# Interface mutations in a minibinder against a Streptomyces DUF4326 protein

The target is a DUF4326 domain-containing protein from Streptomyces.

Target sequence: MTTTVINLKGRIHEYGPRLEHAPSGLVYVGRALYRGGWHLAGHKLFNPYTVGARHTREQALALYREHLLDRPDLLALMPELRGKTLACWCAPEQCHAHVIAEFADDPEAVGRSEGQLFGPLGFTA

Starting binder sequence: GSKRRKRLKRLAKEYFRKTGGPRTFETPFEFFQAFVKYIHEEYDIDFDQDDPLVEELMELIREMFAEARR

In silico complex, binder last:
Amino acid sequence: MTTTVINLKGRIHEYGPRLEHAPSGLVYVGRALYRGGWHLAGHKLFNPYTVGARHTREQALALYREHLLDRPDLLALMPELRGKTLACWCAPEQCHAHVIAEFADDPEAVGRSEGQLFGPLGFTA
Amino acid sequence: GSKRRKRLKRLAKEYFRKTGGPRTFETPFEFFQAFVKYIHEEYDIDFDQDDPLVEELMELIREMFAEARR
């Protein structure tokens, strides 16, 4: 089962400004957005790290990966997202949606990325 | 630039006081999403897709949440 990423640019008529016409397997993973006619409340998985003056793309993605690894509540969403179509604004450029897809499709990627950010559940400091 | 940054940070602090921050929102991310809607509706202010102020605001919001929980 492969999790895929799409770009919403140019698709407002296809999916509606609130994604009200999108198939159930399409999940918007960006921040709240009220530009260009869109009315999107946003997703808790949005990427707070900005590509540009503050970070290169590679740096922002590394920070986002660490962000997910620090948030067990976000990591718990990965099984639900496996096989879904993740919608963002960056494809075909790599973005946080591709990190989500990686973790959703490969649970061992989460294990390889954990340095020891937290110990076993239930007694982590 | 600088005036927009200062205005948006001031608006975020005002919205934090108005809503009670953690009393209304479980996480800084939920606060930010509501704040974006709020400034859109009240001031016709929106962020560009790659606006660096988003990250700066998230830093401020996380700090405000941390202070409120202490």

All structures and outcomes here are computational predictions, judged at the interface rather than measured.

## 1. Pro52 to Leu and Glu55 to Gln

Mutating the binder's Pro52 to Leu and Glu55 to Gln gives a far poorer predicted binder than the starting design, which remains the incumbent. In helix 3, Glu55 forms a salt bridge with target Arg54 and hydrogen bonds with target His55 and the Thr50 backbone, while Pro52 only grazes the surface. The mutant cannot be placed reliably. The lost charge is a plausible cause, but the two mutations are not separated.

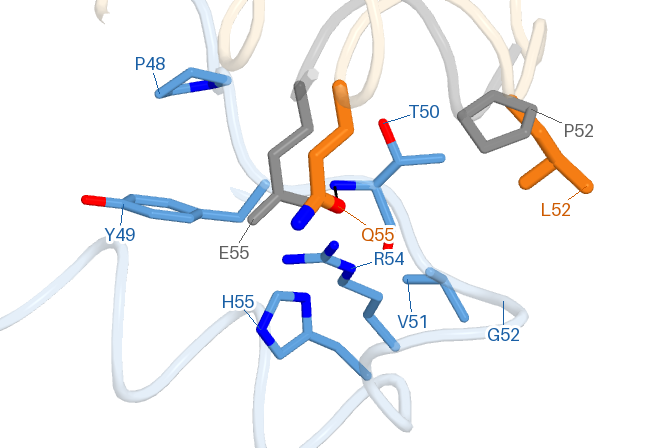
Glu55 to Gln and Pro52 to Leu, with old side chains in gray, new ones in orange and target residues, including Thr50, Arg54 and His55, in blue. Dashes in these pictures mark polar contacts in a single prediction; some don't hold up in repeat predictions, and the text doesn't count them.

## 2. Glu59 to Gln

Changing Glu59 to Gln leaves the ranking essentially unchanged, and the incumbent stays. Glu59, a turn beyond Glu55, also pairs with target Arg54, whereas glutamine makes no lasting contact. This salt bridge appears dispensable.

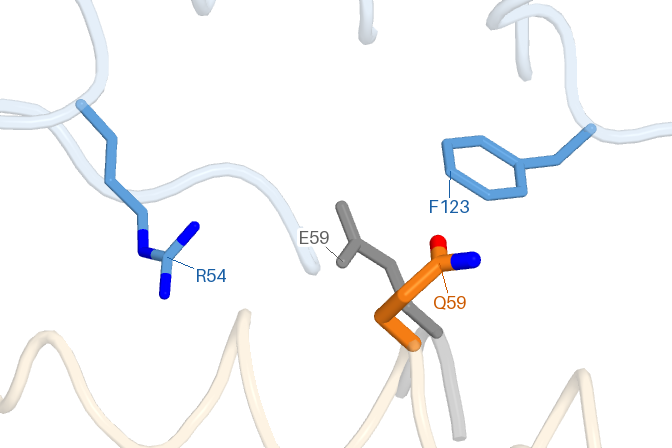
Glu59 to Gln, with target Arg54 and Phe123.

## 3. Glu55 to Arg

Glu55 to Arg brings a large predicted loss. No dependable binding arrangement emerges. The mutation puts a positive charge where glutamate pairs with target Arg54, so it probably turns attraction into repulsion.

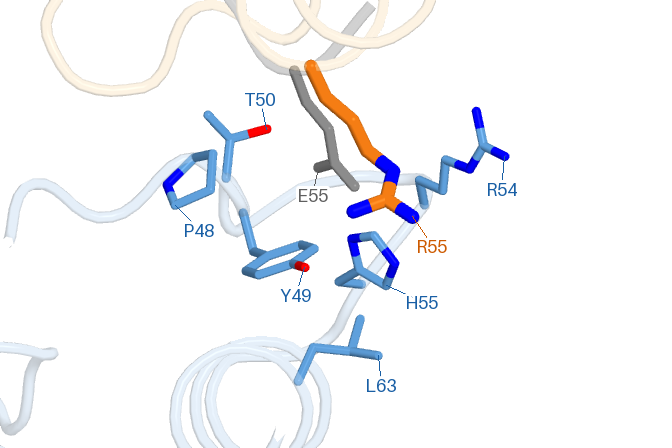
Glu55 to Arg beside target Tyr49, Thr50, Arg54 and His55.

## 4. Asp48 to Asn and Gln49 to Met

The design carrying Asp48 to Asn and Gln49 to Met ranks far worse. In the incumbent's loop between helices 2 and 3, Asp48 makes a salt bridge with target Arg35 and a backbone hydrogen bond to target Arg31, while Gln49 rests against target Trp89. The mutant's placement is uncertain. Neutralizing the aspartate may be responsible, although methionine could contribute.

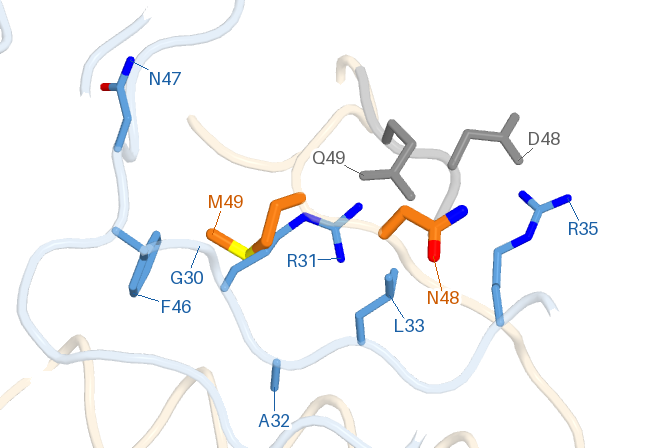
Asp48 to Asn and Gln49 to Met, overlaid on the earlier design's pose near target Arg31 and Arg35.

## 5. Phe29 to Leu

With Phe29 to Leu, the design ranks about level with the incumbent and is not adopted. In helix 2, Phe29 lies against target Phe46, Pro48 and His67. The smaller leucine reaches only Phe46, which binder Met58 no longer touches. Reduced hydrophobic packing seems tolerable here.

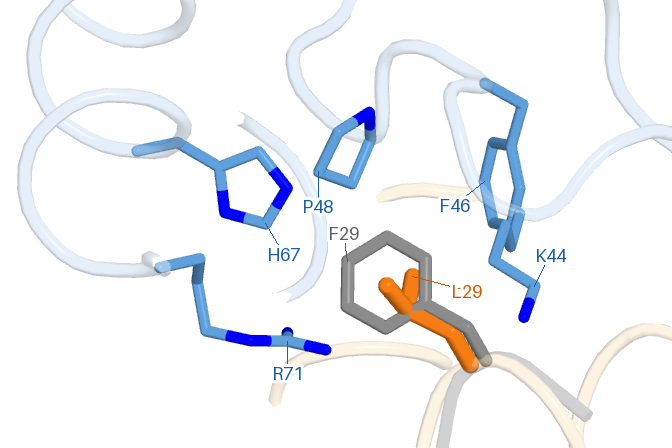
Phe29 to Leu, with target Phe46, Pro48 and His67.

## 6. Asp51 to Thr and Val54 to Tyr

Combining Asp51 to Thr with Val54 to Tyr is expected to give a much weaker binder. Asp51, in the loop, only brushes target Thr50, while Val54 in helix 3 sits against target Arg31. The prediction settles on no clear complex. Tyrosine may be too bulky for valine's place, or the loop may depend on Asp51 for its shape.

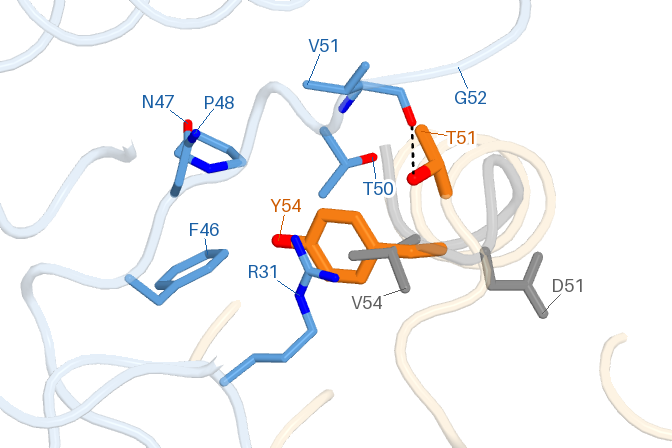
Val54 to Tyr and Asp51 to Thr near target Arg31, Phe46 and Thr50.

## 7. Glu55 to Lys

Glu55 to Lys ranks far worse than the incumbent. Glutamate's bonds to target Thr50, Arg54 and His55 give way to an unreliable pose. Lysine and arginine differ in shape but share a charge, which supports the inference that a cation is unwelcome beside target Arg54.

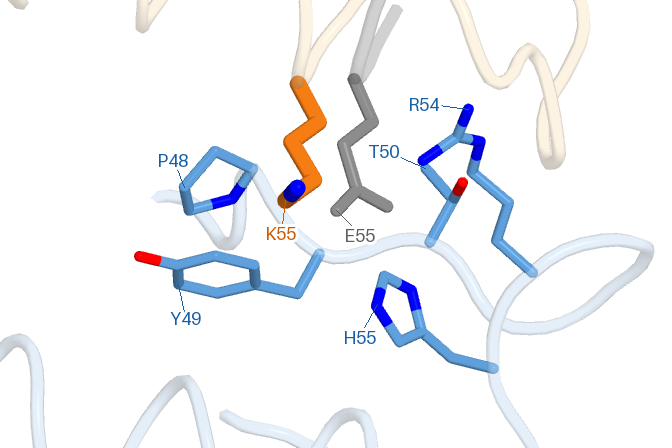
Glu55 to Lys, with target Thr50, Arg54 and His55.

## 8. Asp48 to Glu and Asp51 to Gly

Asp48 to Glu, together with Asp51 to Gly, produces a large predicted loss. The charge that pairs with target Arg35 is preserved, yet the binder has no well-defined position. The longer side chain may misplace that charge, or glycine may loosen the loop.

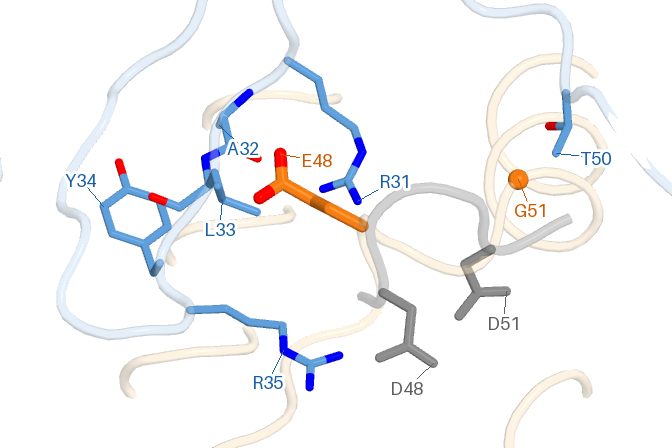
Asp48 to Glu and Asp51 to Gly, superposed on the earlier design's pose with target Arg31, Arg35 and Thr50.

## 9. Phe29 to Tyr

Phe29 to Tyr yields a better predicted binder, which becomes the incumbent. The ring keeps its contacts with target Phe46, Pro48 and His67 and now reaches target Arg71, whose polar side chain plausibly suits the added hydroxyl. Elsewhere, binder Asp46 gains contact with target Tyr34, while binder Gln33 and Met58 lose some packing.

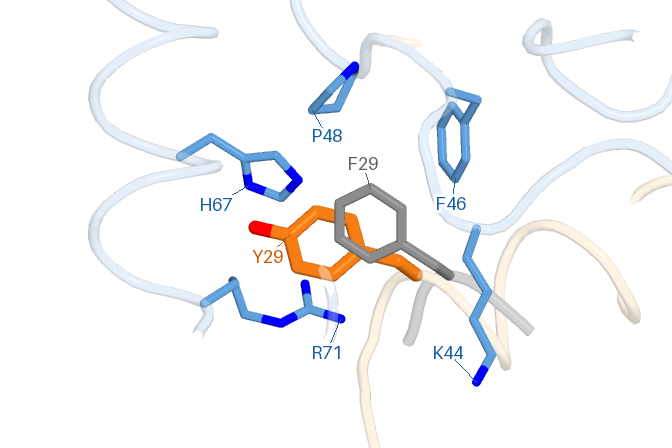
Phe29 to Tyr among target Phe46, Pro48, His67 and Arg71.

## 10. Gln33 to Asn, Lys37 to Arg and His40 to Tyr

Gln33 to Asn, Lys37 to Arg and His40 to Tyr together bring a predicted gain, and all three helix 2 mutations are carried forward. The shorter Asn33 preserves the hydrogen bonds to the target backbone at Ala32 and His43, and exchanges packing against target Arg31 for Ala32 and Gly42. Arg37 and Tyr40 stay on target Tyr34, with the larger ring of Tyr40 also reaching target His39.

Binder Tyr29 and Glu30 additionally settle against target Lys44, and binder Pro52 against target Arg54. The fit appears closer overall, but no single mutation can be credited.

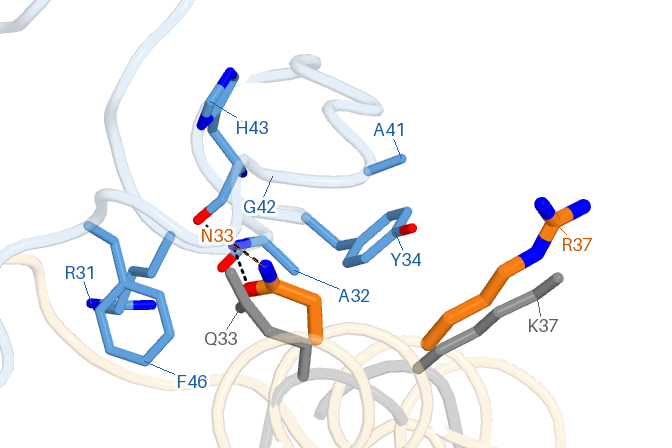
Gln33 to Asn and Lys37 to Arg, with target Ala32, Tyr34, Gly42 and His43.

## 11. Glu30 to Phe

Mutating Glu30 to Phe makes a poorer predicted binder than the new incumbent. Both side chains touch target Lys44 from helix 2, but only glutamate forms a salt bridge with it. Packing alone apparently does not replace the charge pair.

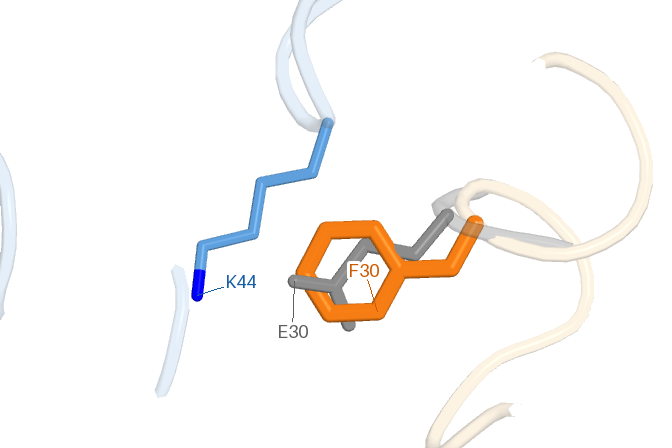
Glu30 to Phe beside target Lys44.

## 12. Asn33 to Asp and Met58 to Gln

With Asn33 to Asp and Met58 to Gln, the design ranks far worse. Aspartate lacks asparagine's side-chain hydrogen bond donor, and it bonds to the target backbone at Gly42 instead of Ala32 and His43. In helix 3, the more polar Gln58 keeps methionine's contact with target Phe46 but not Pro48. Binder Tyr29 also shifts from target Pro48 and His67 toward Gly42 and His43. Either mutation could drive this rearrangement.

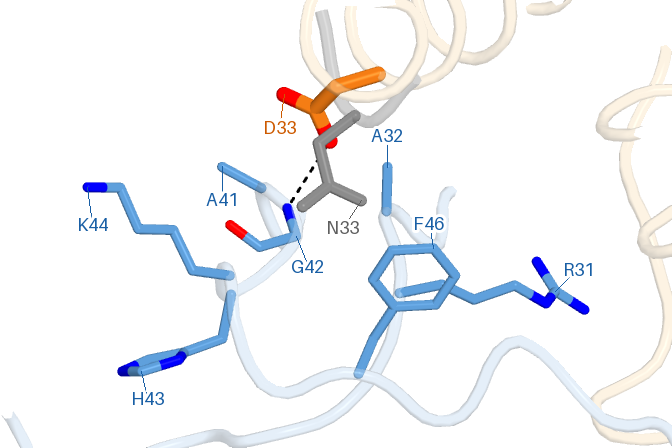
Asn33 to Asp, with target Ala32, Gly42, His43 and Phe46.

## 13. Asp48 to Arg, Asp51 to Glu and Glu55 to Asp

The combination of Asp48 to Arg, Asp51 to Glu and Glu55 to Asp is expected to bind much more weakly. The complex is too uncertain for contacts to be assigned. Arg48 could repel target Arg35, and Asp55 may be too short to span target Thr50, Arg54 and His55. These effects cannot be separated from that of Glu51.

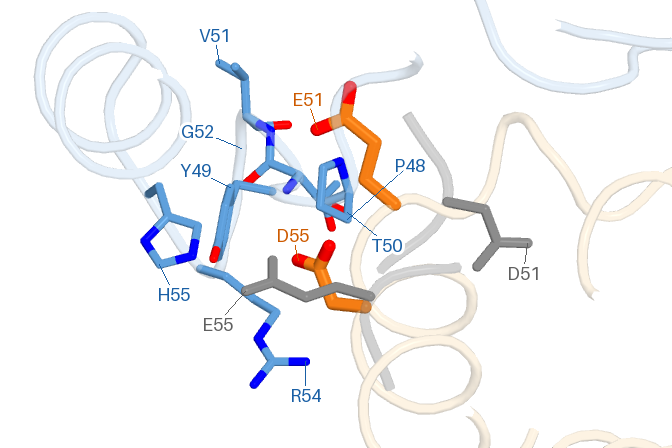
Glu55 to Asp and Asp51 to Glu, placed on the earlier design's pose near target Thr50, Arg54 and His55.

## 14. Glu30 to Pro, Phe47 to Val and Asp51 to Ala

Glu30 to Pro, Phe47 to Val and Asp51 to Ala amount to a large predicted loss. No convincing docked structure results. Proline removes the charge that pairs with target Lys44 and may distort helix 2. Phe47 and Asp51 only skim the target, so any effect of theirs may act through the shape of the binder's loop.

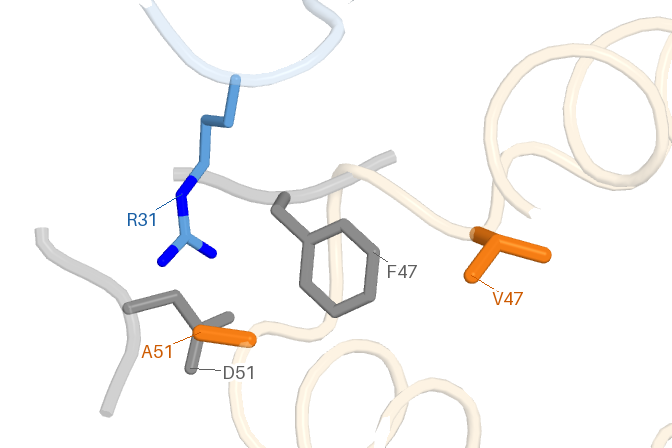
Asp51 to Ala and Phe47 to Val, with target Arg31.

## 15. Asn33 to Ile

Asn33 to Ile gives a far poorer predicted binder. The isoleucine side chain cannot hydrogen bond to the target backbone at Ala32 and His43 and merely leans on His43. Binder Phe32 also loses contact with target Arg31. Since glutamine and asparagine both make these bonds, the site appears to favor an amide.

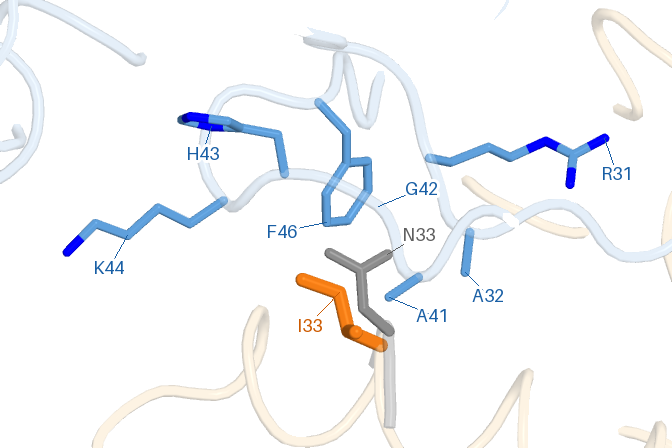
Asn33 to Ile near target Arg31, Ala32, Gly42 and His43.

## 16. Glu55 to Met

The Glu55 to Met design ranks worse. Methionine lies along target Tyr49, Arg54 and His55 without glutamate's salt bridge or hydrogen bonds, and binder Pro52 loses its contact with Arg54. The predicted loss is milder than those seen earlier with arginine or lysine, perhaps because methionine forfeits attraction without adding repulsion.

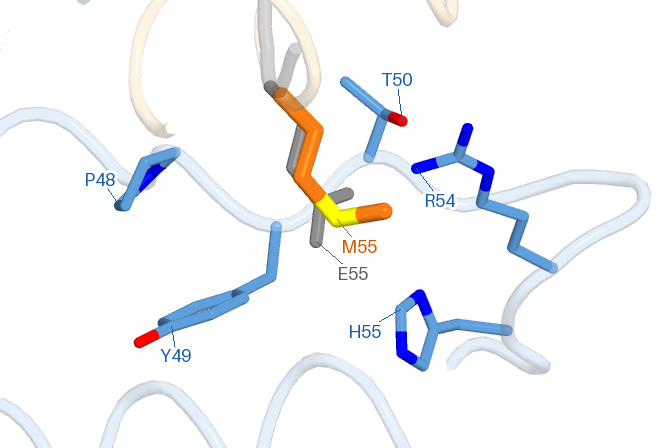
Glu55 to Met, with target Tyr49, Arg54 and His55.

## 17. Glu30 to Asp and Val54 to Ile

Pairing Glu30 to Asp with Val54 to Ile gives a better predicted binder, which replaces the incumbent. Asp30 keeps the salt bridge to target Lys44 with a shorter side chain, and Ile54 stays against target Arg31 with a slightly larger one. Binder Tyr29 and Glu55 both lose contact with target Pro48. The contacts do not explain the gain or show which mutation supplies it.

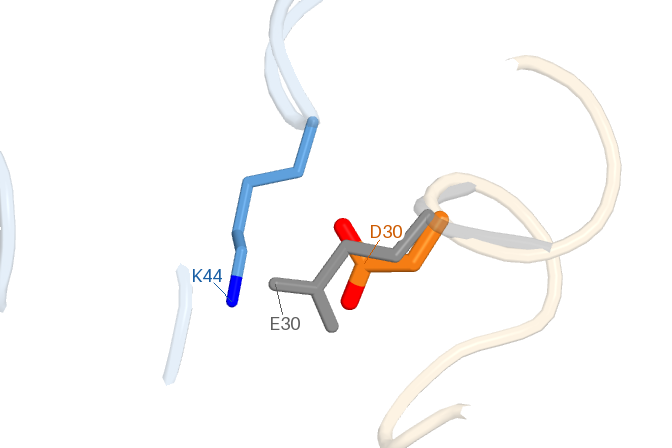
Glu30 to Asp beside target Lys44.

## The final design and what the target favors

Design 17 is the best overall, ranking far better than the start with a confidently predicted interface. It carries Phe29 to Tyr, Glu30 to Asp, Gln33 to Asn, Lys37 to Arg, His40 to Tyr and Val54 to Ile.

Final binder sequence: GSKRRKRLKRLAKEYFRKTGGPRTFETPYDFFNAFVRYIYEEYDIDFDQDDPLIEELMELIREMFAEARR

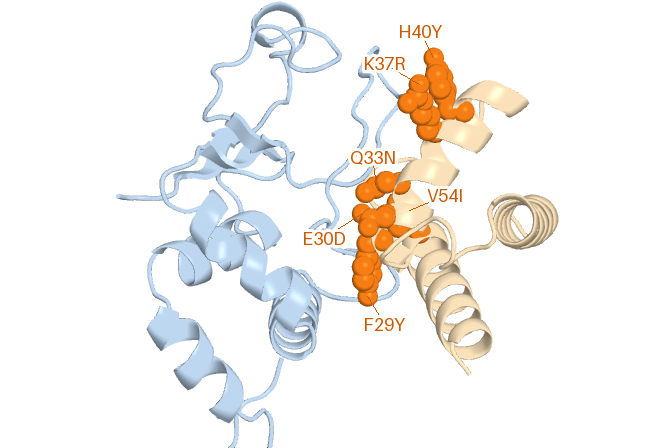
The final complex, with the target in pale blue, the binder in pale orange and side chains that differ from the start as orange spheres.

The predictions favor acidic binder residues opposite the target's basic ones. The clearest case is Glu55, which pairs with target Arg54 and hydrogen bonds to target Thr50 and His55. An acid at position 30 suits target Lys44. Asp48 opposite target Arg35 also seems worth keeping, although it is only changed alongside other residues, whereas the charge of Glu59 appears optional.

Along helix 2, the predictions favor an amide at position 33 to bond with the target backbone, and tyrosine at position 29, which in the final design rests on target Phe46 and hydrogen bonds to target Arg71. Binder Phe32, Ile54 and Met58 supply hydrophobic packing around target Arg31 and Phe46, while binder Val36, Arg37 and Tyr40 cover target Tyr34.

The predictions most clearly disfavor a positive charge at position 55 and hydrophobic replacements for the polar side chains at 30, 33 and 55. With less certainty, because the evidence comes from combined mutations, they also argue against a bulky ring at position 54 and against altering the binder's loop from Phe47 to Asp51.